Designing an antibody Fv against a winged helix DNA-binding domain-containing protein from Pseudomonadota

Target: MNLHFDEMISAPCRLGILATLVPGIPVSFTEMKTATSLSDGNLHVQTRKLADVGYIRIDKVKRGRRSVTEFQITELGLDRLKLYVMKLKQVLDGATGETRPAGGSRPRDDSAVWA

Starting Fv, numbered sequentially along each chain: VH: QVQLVQSGAEVKKPGSSVKVSCKASGGSIEFNPIGWVRQAPGQGLEWVGSVFPLFGVINYARKFQGRVTITADKSSNIAYMELTSLRFEDTAVYYCARQERVTDSGGPKGVSYYMAVWGQGTTVTVSS VL: QSALTQPPSASGSPGQSVTISCTGTYNDGRYFDYISWYQQHAGKVPKLMIFEVSKRPSGVPDRFSGSKSGNTASLTVSGLQAEDEADYYCSSHLGNPDPEVFGGGTKLTVL

Predicted structure:
């Protein structure tokens, strides 16, 4: 099992941003600040990093008379986050040992971890 | 194909609770949001809440906040919705629905979900 | 009371076109980028007909189309057939206050 975790997702602030976007609902800059408790500058930096690797989109959209910055998770971002969570669960299940039946084996199958 | 089968009809007294189950077959519930929608007799559809089991992300409609609990048991492939402090106006058919991603052939790459697969509904009747 | 308002009924004759409106009570426009439309025949479960304003899932006939303008989304059913008689609900998953919301529904009658 590969224990290397996606470093873009492993940062607490970026993980929090991605988790907020999991429902597939676009989230405004103001809403994201509230959800993550990040400062304006830090949120800008972190969302730019995620966008640069293609995990989120950043769009300026017109909402009524205002231009609003909105974030969405991309298919790539969601798939990478699924893989991250599945890999973490697999590691934790293996570490506890006691939660697995004696003699039972987990399928060793790359399709099971790619999500 | 994924299919959703819900628990049977329930008759409940005011002030009691109901827990509706939604069992999936033909696919896991882990990797998609499961939404809950109700429909009172002769009325329209009303969103209750949802769970995304893989991530443990749960959302409730404000109207139900404090009275509804939505959970998922990934090992049994069953989602649950529990509504407490039942009132007469909670009489409705309660649906679960599996929300699916749309792979957009001509639009932006952003993820969007919609209720693609519906359970058959569970009639909950609240009466004295 | 829903944040999305639909007329309670609509009607048309076979072969004609009917448009069902869905109007938001919030003027920020958020509801109208993510409108979906559901069809529900009497006694049946809802079926998705349109998502993201104008897109059709596989298997939905192209006589069902969606659009938006200003604070209103529209479902147009052209070439009406008897089987189109059903209730139609608009929905958005851009919630404020709720992540998801349905309109009140429109009963479409084919005359």
């Amino acid at each position: 099992m590969n224990l290397h975790f996606d470093e873009m997702i492993s940062a607490p602030c970026r993980l929090g941003i991605l988790a907020t976007l999991v429902p597939g609902i676009p989230v405004s800059f103001t809403e994201m600040k509230t959800a993550t408790s990040l400062s304006d500058g830090n949120l800008h930096v972190q969302t730019r990093k995620l966008a640069d690797v293609g995990y989120i989109r950043i769009d300026k959209v017109k909402r009524g008379r205002r231009s609003v910055t909105e974030f969405q998770i991309t298919e790539l971002g969601l798939d990478r986050l699924k893989l991250y969570v599945m890999k973490l669960k697999q590691v934790l299940d293996g570490a506890t040992g006691e939660t697995r039946p004696a003699g039972g084996s987990r399928p060793r199958d790359d399709s099971a971890v790619w999500a | 194909q994924v299919q959703l089968v819900q628990s049977g009809a329930e008759v409940k007294k005011p002030g009691s609770s109901v827990k509706v189950s939604c069992k999936a077959s033909g696919g896991s519930i882990e990797f998609n949001p499961i939404g809950w929608v109700r429909q009172a007799p002769g009325q329209g559809l009303e969103w209750v809440g949802s769970v995304f089991p893989l991530f443990g992300v749960i959302n409730y409609a404000r109207k139900f906040q404090g009275r509804v609990t939505i959970t998922a048991d990934k090992s049994s492939n069953i989602a649950y919705m529990e509504l407490t402090s039942l009132r007469f106006e909670d009489t409705a058919v309660y649906y679960c629905a599996r929300q699916e991603r749309v792979t957009d052939s001509g639009g932006p790459k952003g993820v969007s979900y919609y209720m693609a697969v519906w359970g058959q509904g569970t009639t909950v009747t609240v009466s004295s | 009371q829903s944040a999305l308002t639909q007329p309670p009924s609509a009607s048309g004759s076979p072969g004609q076109s009917v448009t069902i409106s869905c109007t938001g009570t919030y003027n920020d426009g958020r509801y109208f980028d993510y409108i979906s439309w559901y069809q529900q025949h009497a006694g049946k479960v809802p079926k998705l007909m349109i998502f993201e304003v104008s897109k059709r899932p596989s298997g939905v006939p192209d006589r069902f189309s969606g659009s938006k303008s200003g604070n209103t989304a529209s479902l147009t059913v052209s070439g009406l057939q008897a089987e189109d008689e059903a209730d139609y609900y608009c929905s958005s998953h851009l919630g404020n206050p709720d992540p998801e919301v349905f309109g009140g529904g429109t009963k479409l009658t084919v005359l």

All structures and binding effects here are computed predictions, not experimental findings.

1. VH Arg101→Leu replaces a CDR-H3 residue that packs on the target's Leu78 and pairs with Asp79, but lies near the like-charged Lys82. Following the swap, predicted binding is essentially unaltered, and the starting design stays. The pose shifts, and leucine keeps only the Leu78 contact. Losing a salt bridge and relieving a repulsion may roughly cancel.

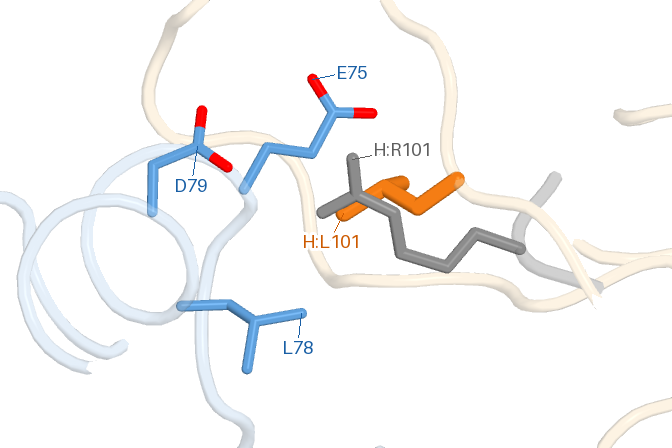
VH Arg101→Leu beside target Glu75, Leu78 and Asp79, with the old side chain gray, the new one orange and target residues blue. Here and below, any dashes link polar atoms that lie close in one sampled model; the text goes by what most predictions agree on, which may be fewer bonds.

2. VL Asp33→Gln changes a CDR-L1 residue that forms a salt bridge with the target's Arg63. Compared with the best design so far, predicted affinity is about the same, and the swap is not kept. Glutamine finds no steady partner, but new backbone hydrogen bonds from CDR-H3 to target Leu76 and Asp79 may compensate.

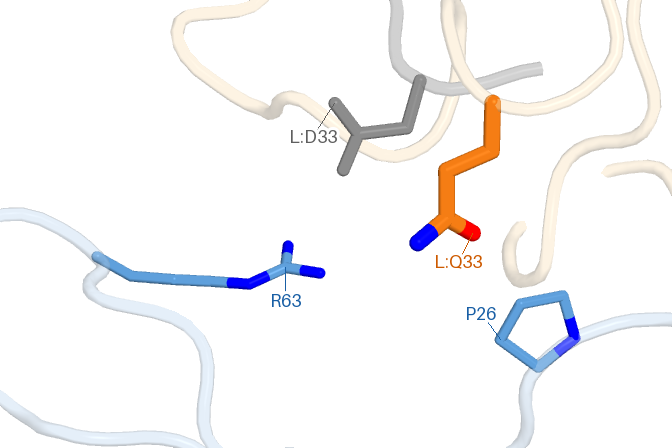
VL Asp33→Gln with target Pro26 and Arg63.

3. VH Phe52→Tyr adds a hydroxyl to a CDR-H2 ring resting on the target's Val22. The modelled interaction is largely undisturbed, and phenylalanine stays. Tyrosine makes the same contact, suggesting that the hydroxyl is tolerated but adds little.

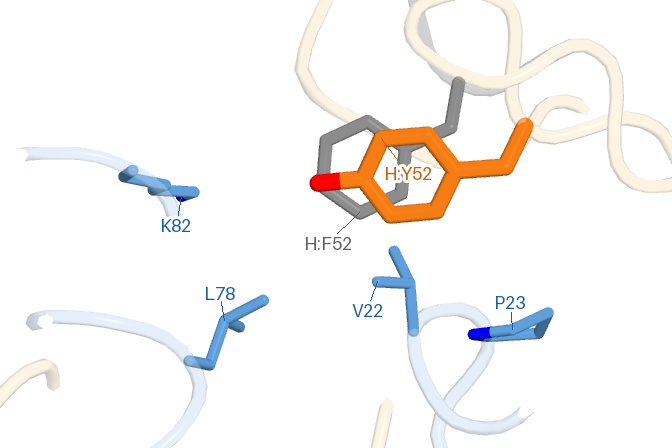
VH Phe52→Tyr with target Val22, Pro23, Leu78 and Lys82.

4. VL Pro99→Ile alters a CDR-L3 residue lying against the target's Ile25. Following the swap, predicted binding is enhanced, and this becomes the best design so far. Isoleucine touches both Ile25 and Pro23, so its larger branched side chain probably covers more of this nonpolar target loop.

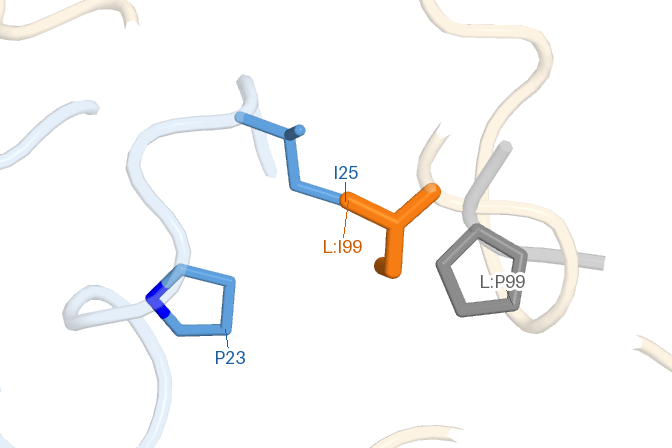
VL Pro99→Ile with target Pro23 and Ile25.

5. VH Asp104→Tyr, VH Gly110→Ala and VL Tyr34→Arg come together. In CDR-H3, Asp104 grazes the target's Glu75, and Gly110 brushes Arg57 and Gln72 through Thr74. VL Tyr34 packs on target Pro26 and hydrogen-bonds to Gln72. This design shows a predicted gain in affinity over the best design so far, and all three swaps carry forward. VH Ala110 packs on target Arg57 and Gln72, VL Arg34 preserves the tyrosine's contacts, and VH Tyr104 has no steady partner. Closer packing on the target's strands or less negative charge near Glu75 could help, but no single swap can be credited.

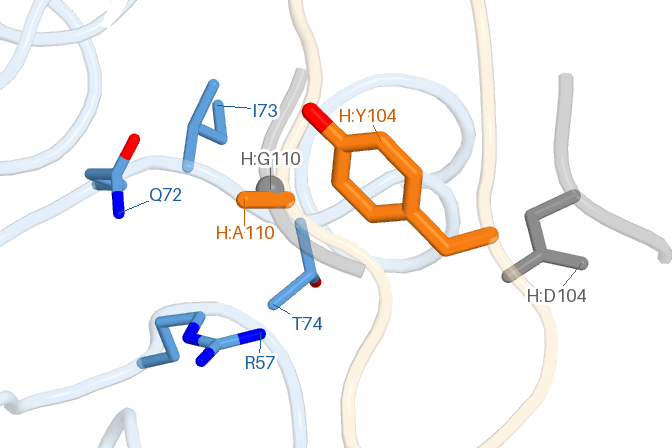
VH Gly110→Ala and Asp104→Tyr with target Arg57, Gln72, Ile73 and Thr74.

6. VH Phe31→Gly removes a CDR-H1 ring that leans on the target's Met86, at a position whose backbone hydrogen-bonds to Lys82. The modelled interaction is little changed, and the swap is not kept. Glycine retains the hydrogen bond, and the lost ring contact appears to contribute little.

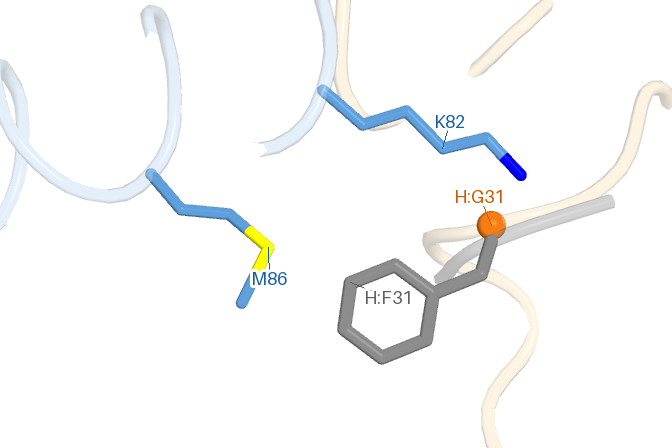
VH Phe31→Gly with target Lys82 and Met86.

7. VH Phe55→Ala shortens a CDR-H2 residue nestled among the target's Val22, Leu78, Leu81, Lys82 and Val85. Following the swap, predicted binding is greatly reduced, so phenylalanine stays. The pose shifts, and alanine reaches only target Ala19 and Val22. A methyl group is probably too small to fill this mostly hydrophobic pocket between helices.

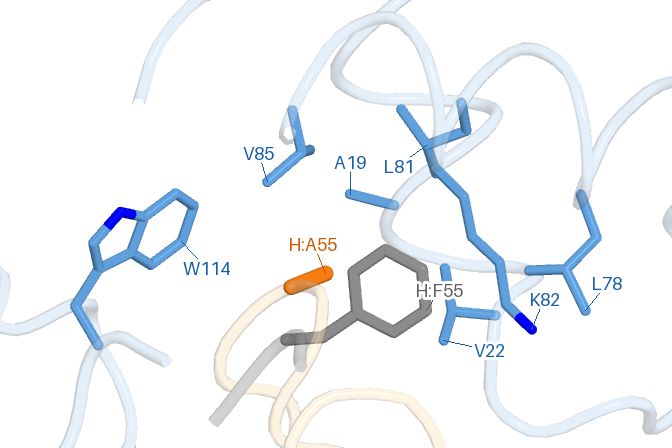
VH Phe55→Ala with target Ala19, Val22, Leu78, Leu81, Lys82, Val85 and Trp114.

8. VH Phe52→Val, Gly56→Tyr and Val111→Tyr are combined. Phe52 now touches the target's Val22 and Lys82, while Gly56 has no steady contact. Val111 pairs backbone to backbone with target Ile73 and packs on Thr74, Glu75 and Leu78. Against the best design so far, the predicted loss of affinity is large, and all three are dropped. No reliable bound arrangement emerges. Crowding at VH 111, a lost ring at 52 or a strained loop at 56 might each be responsible.

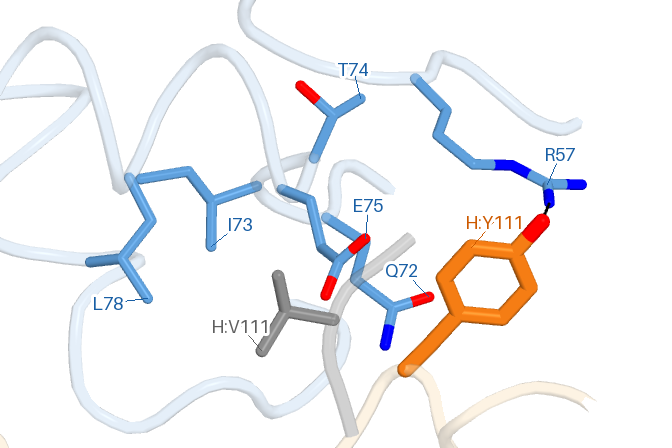
VH Val111→Tyr with target Arg57, Gln72, Ile73, Thr74, Glu75 and Leu78.

9. VH Phe52→Ser, Phe55→Thr and Ser112→Gly replace both rings around the target's Val22 and a CDR-H3 serine that skims Gly24. Due to these swaps, the modelled interaction is severely undermined, and none is kept. The Fv cannot be placed with confidence. Small polar residues likely suit the hydrophobic patch poorly, in line with design 7, though the three effects cannot be separated.

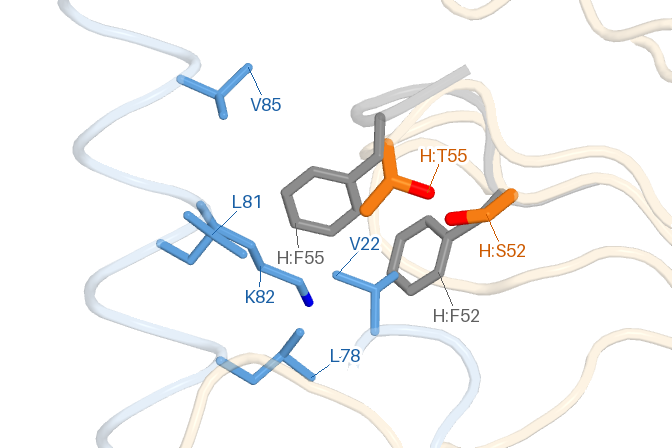
VH Phe55→Thr and Phe52→Ser, laid onto the earlier design's pose, with target Val22, Leu78, Leu81, Lys82 and Val85.

10. VH Arg101→His revisits an arginine that now packs on the target's Glu75 and forms salt bridges with Glu75 and Asp79, still close to Lys82. Following the swap, predicted binding is enhanced, making this the best design so far. Histidine packs on Leu78 and hydrogen-bonds to Lys82, while VH Val102 and Tyr104 gain packing on target Glu75 and Leu76, and a few other CDR-H3 contacts lapse. A mostly uncharged ring plausibly turns a repulsive neighbor into a partner. Leucine, tried in an earlier background, could not form that bond.

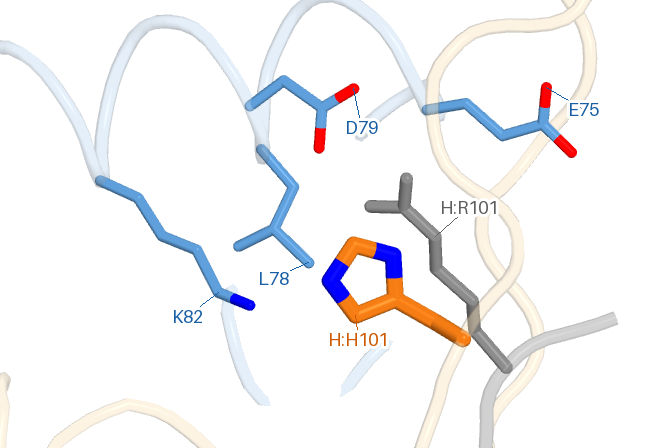
VH Arg101→His with target Glu75, Leu78, Asp79 and Lys82.

11. VH Phe55→Arg changes the ring seated among the target's Val22, Leu78, Leu81, Lys82 and Val85. Relative to the best design so far, predicted affinity falls steeply, and the swap is dropped. The model settles on no dependable pose. Burying a positive charge beside Lys82 is probably costly; together with alanine, this suggests the pocket needs both bulk and nonpolar character.

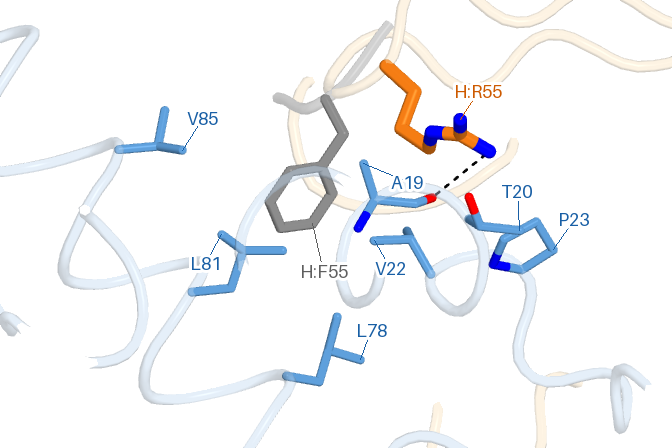
VH Phe55→Arg with target Ala19, Thr20, Val22, Pro23, Leu78, Leu81 and Val85.

12. VH Glu30→Lys, VH Tyr104→His and VL Asp28→Gly come together. Glu30 forms a salt bridge with the target's Lys89, and Tyr104 packs on Leu76 with a backbone hydrogen bond to Asp79. Asp28 pairs with target Arg63, near the like-charged Glu70. Due to these swaps, the modelled interaction is badly undermined, and none carries forward. The pose shifts, no new residue holds a steady contact, and VH Leu54 and His101 lose their bonds to target Lys89 and Lys82. Charge reversal beside Lys89 is a plausible cause, but is not tested alone.

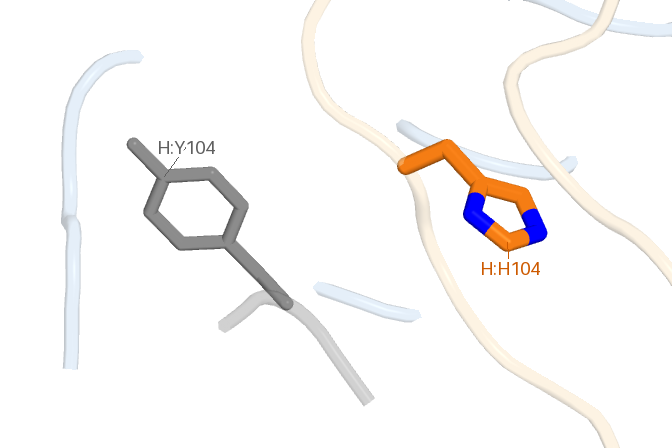
VH Tyr104→His, with the old binder laid onto the new pose.

13. VH Tyr113→Thr replaces a CDR-H3 residue that packs on the target's Pro23 and Leu78 and hydrogen-bonds to the Val22 backbone. Following the swap, predicted binding is sharply reduced, so tyrosine stays. Threonine makes no lasting contact, and VH Lys109 loses its salt bridge with target Glu75. The short side chain likely cannot span the gap between the target's loop and helix.

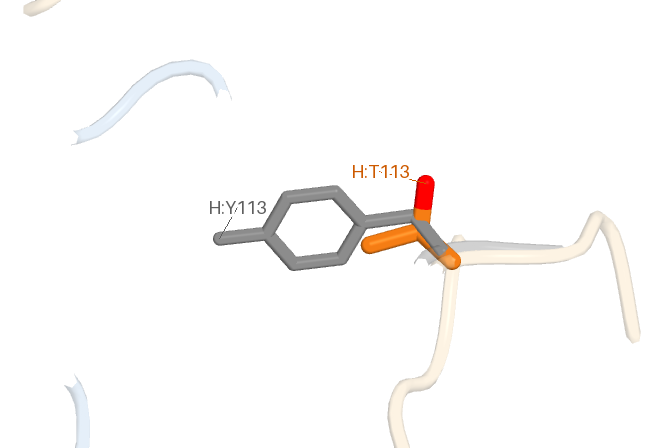
VH Tyr113→Thr, with the old binder laid onto the new pose.

14. VL Arg30→Leu changes a CDR-L1 residue that packs on the target's Pro26 and pairs with Glu70, close to the like-charged Arg63. Compared with the best design so far, predicted affinity hardly changes, and the swap is not kept. Leucine only grazes target Val61, while VL Tyr31 picks up a hydrogen bond to Glu70. That bond and the relieved repulsion may offset the lost salt bridge.

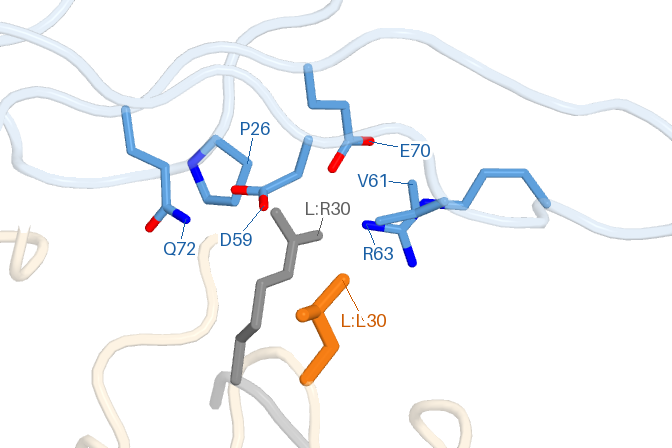
VL Arg30→Leu with target Pro26, Asp59, Val61, Arg63, Glu70 and Gln72.

Design 10 is the best overall, predicted to bind far better than the start. It carries VH Arg101→His, Asp104→Tyr and Gly110→Ala, with VL Tyr34→Arg and Pro99→Ile.

Final sequence: VH: QVQLVQSGAEVKKPGSSVKVSCKASGGSIEFNPIGWVRQAPGQGLEWVGSVFPLFGVINYARKFQGRVTITADKSSNIAYMELTSLRFEDTAVYYCARQEHVTYSGGPKAVSYYMAVWGQGTTVTVSS VL: QSALTQPPSASGSPGQSVTISCTGTYNDGRYFDRISWYQQHAGKVPKLMIFEVSKRPSGVPDRFSGSKSGNTASLTVSGLQAEDEADYYCSSHLGNPDIEVFGGGTKLTVL

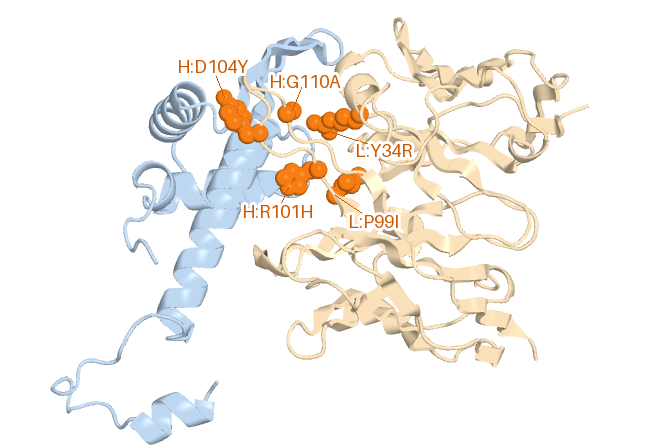
The final complex, target pale blue and binder pale orange, with side chains that differ from the start as orange spheres.

The predictions favor a large nonpolar ring at VH 55, filling the target's pocket of Val22, Leu78, Leu81 and Val85, and tyrosine at VH 113, bridging Pro23 and Leu78. They prefer histidine at VH 101, where it can hydrogen-bond to target Lys82, and isoleucine at VL 99 against target Ile25. Either phenylalanine or tyrosine serves at VH 52. With less certainty, since these changed only in groups, they support VH Val111 along target Ile73, VH Glu30 opposite target Lys89, and the trio of VH Tyr104, VH Ala110 and VL Arg34. VH 31, VL 30 and VL 33 each tolerate the swap tried. The changes to avoid are shrinking VH 55 or 113, putting a positive charge into the pocket and, more tentatively, placing one beside the target's Lys82 or Lys89.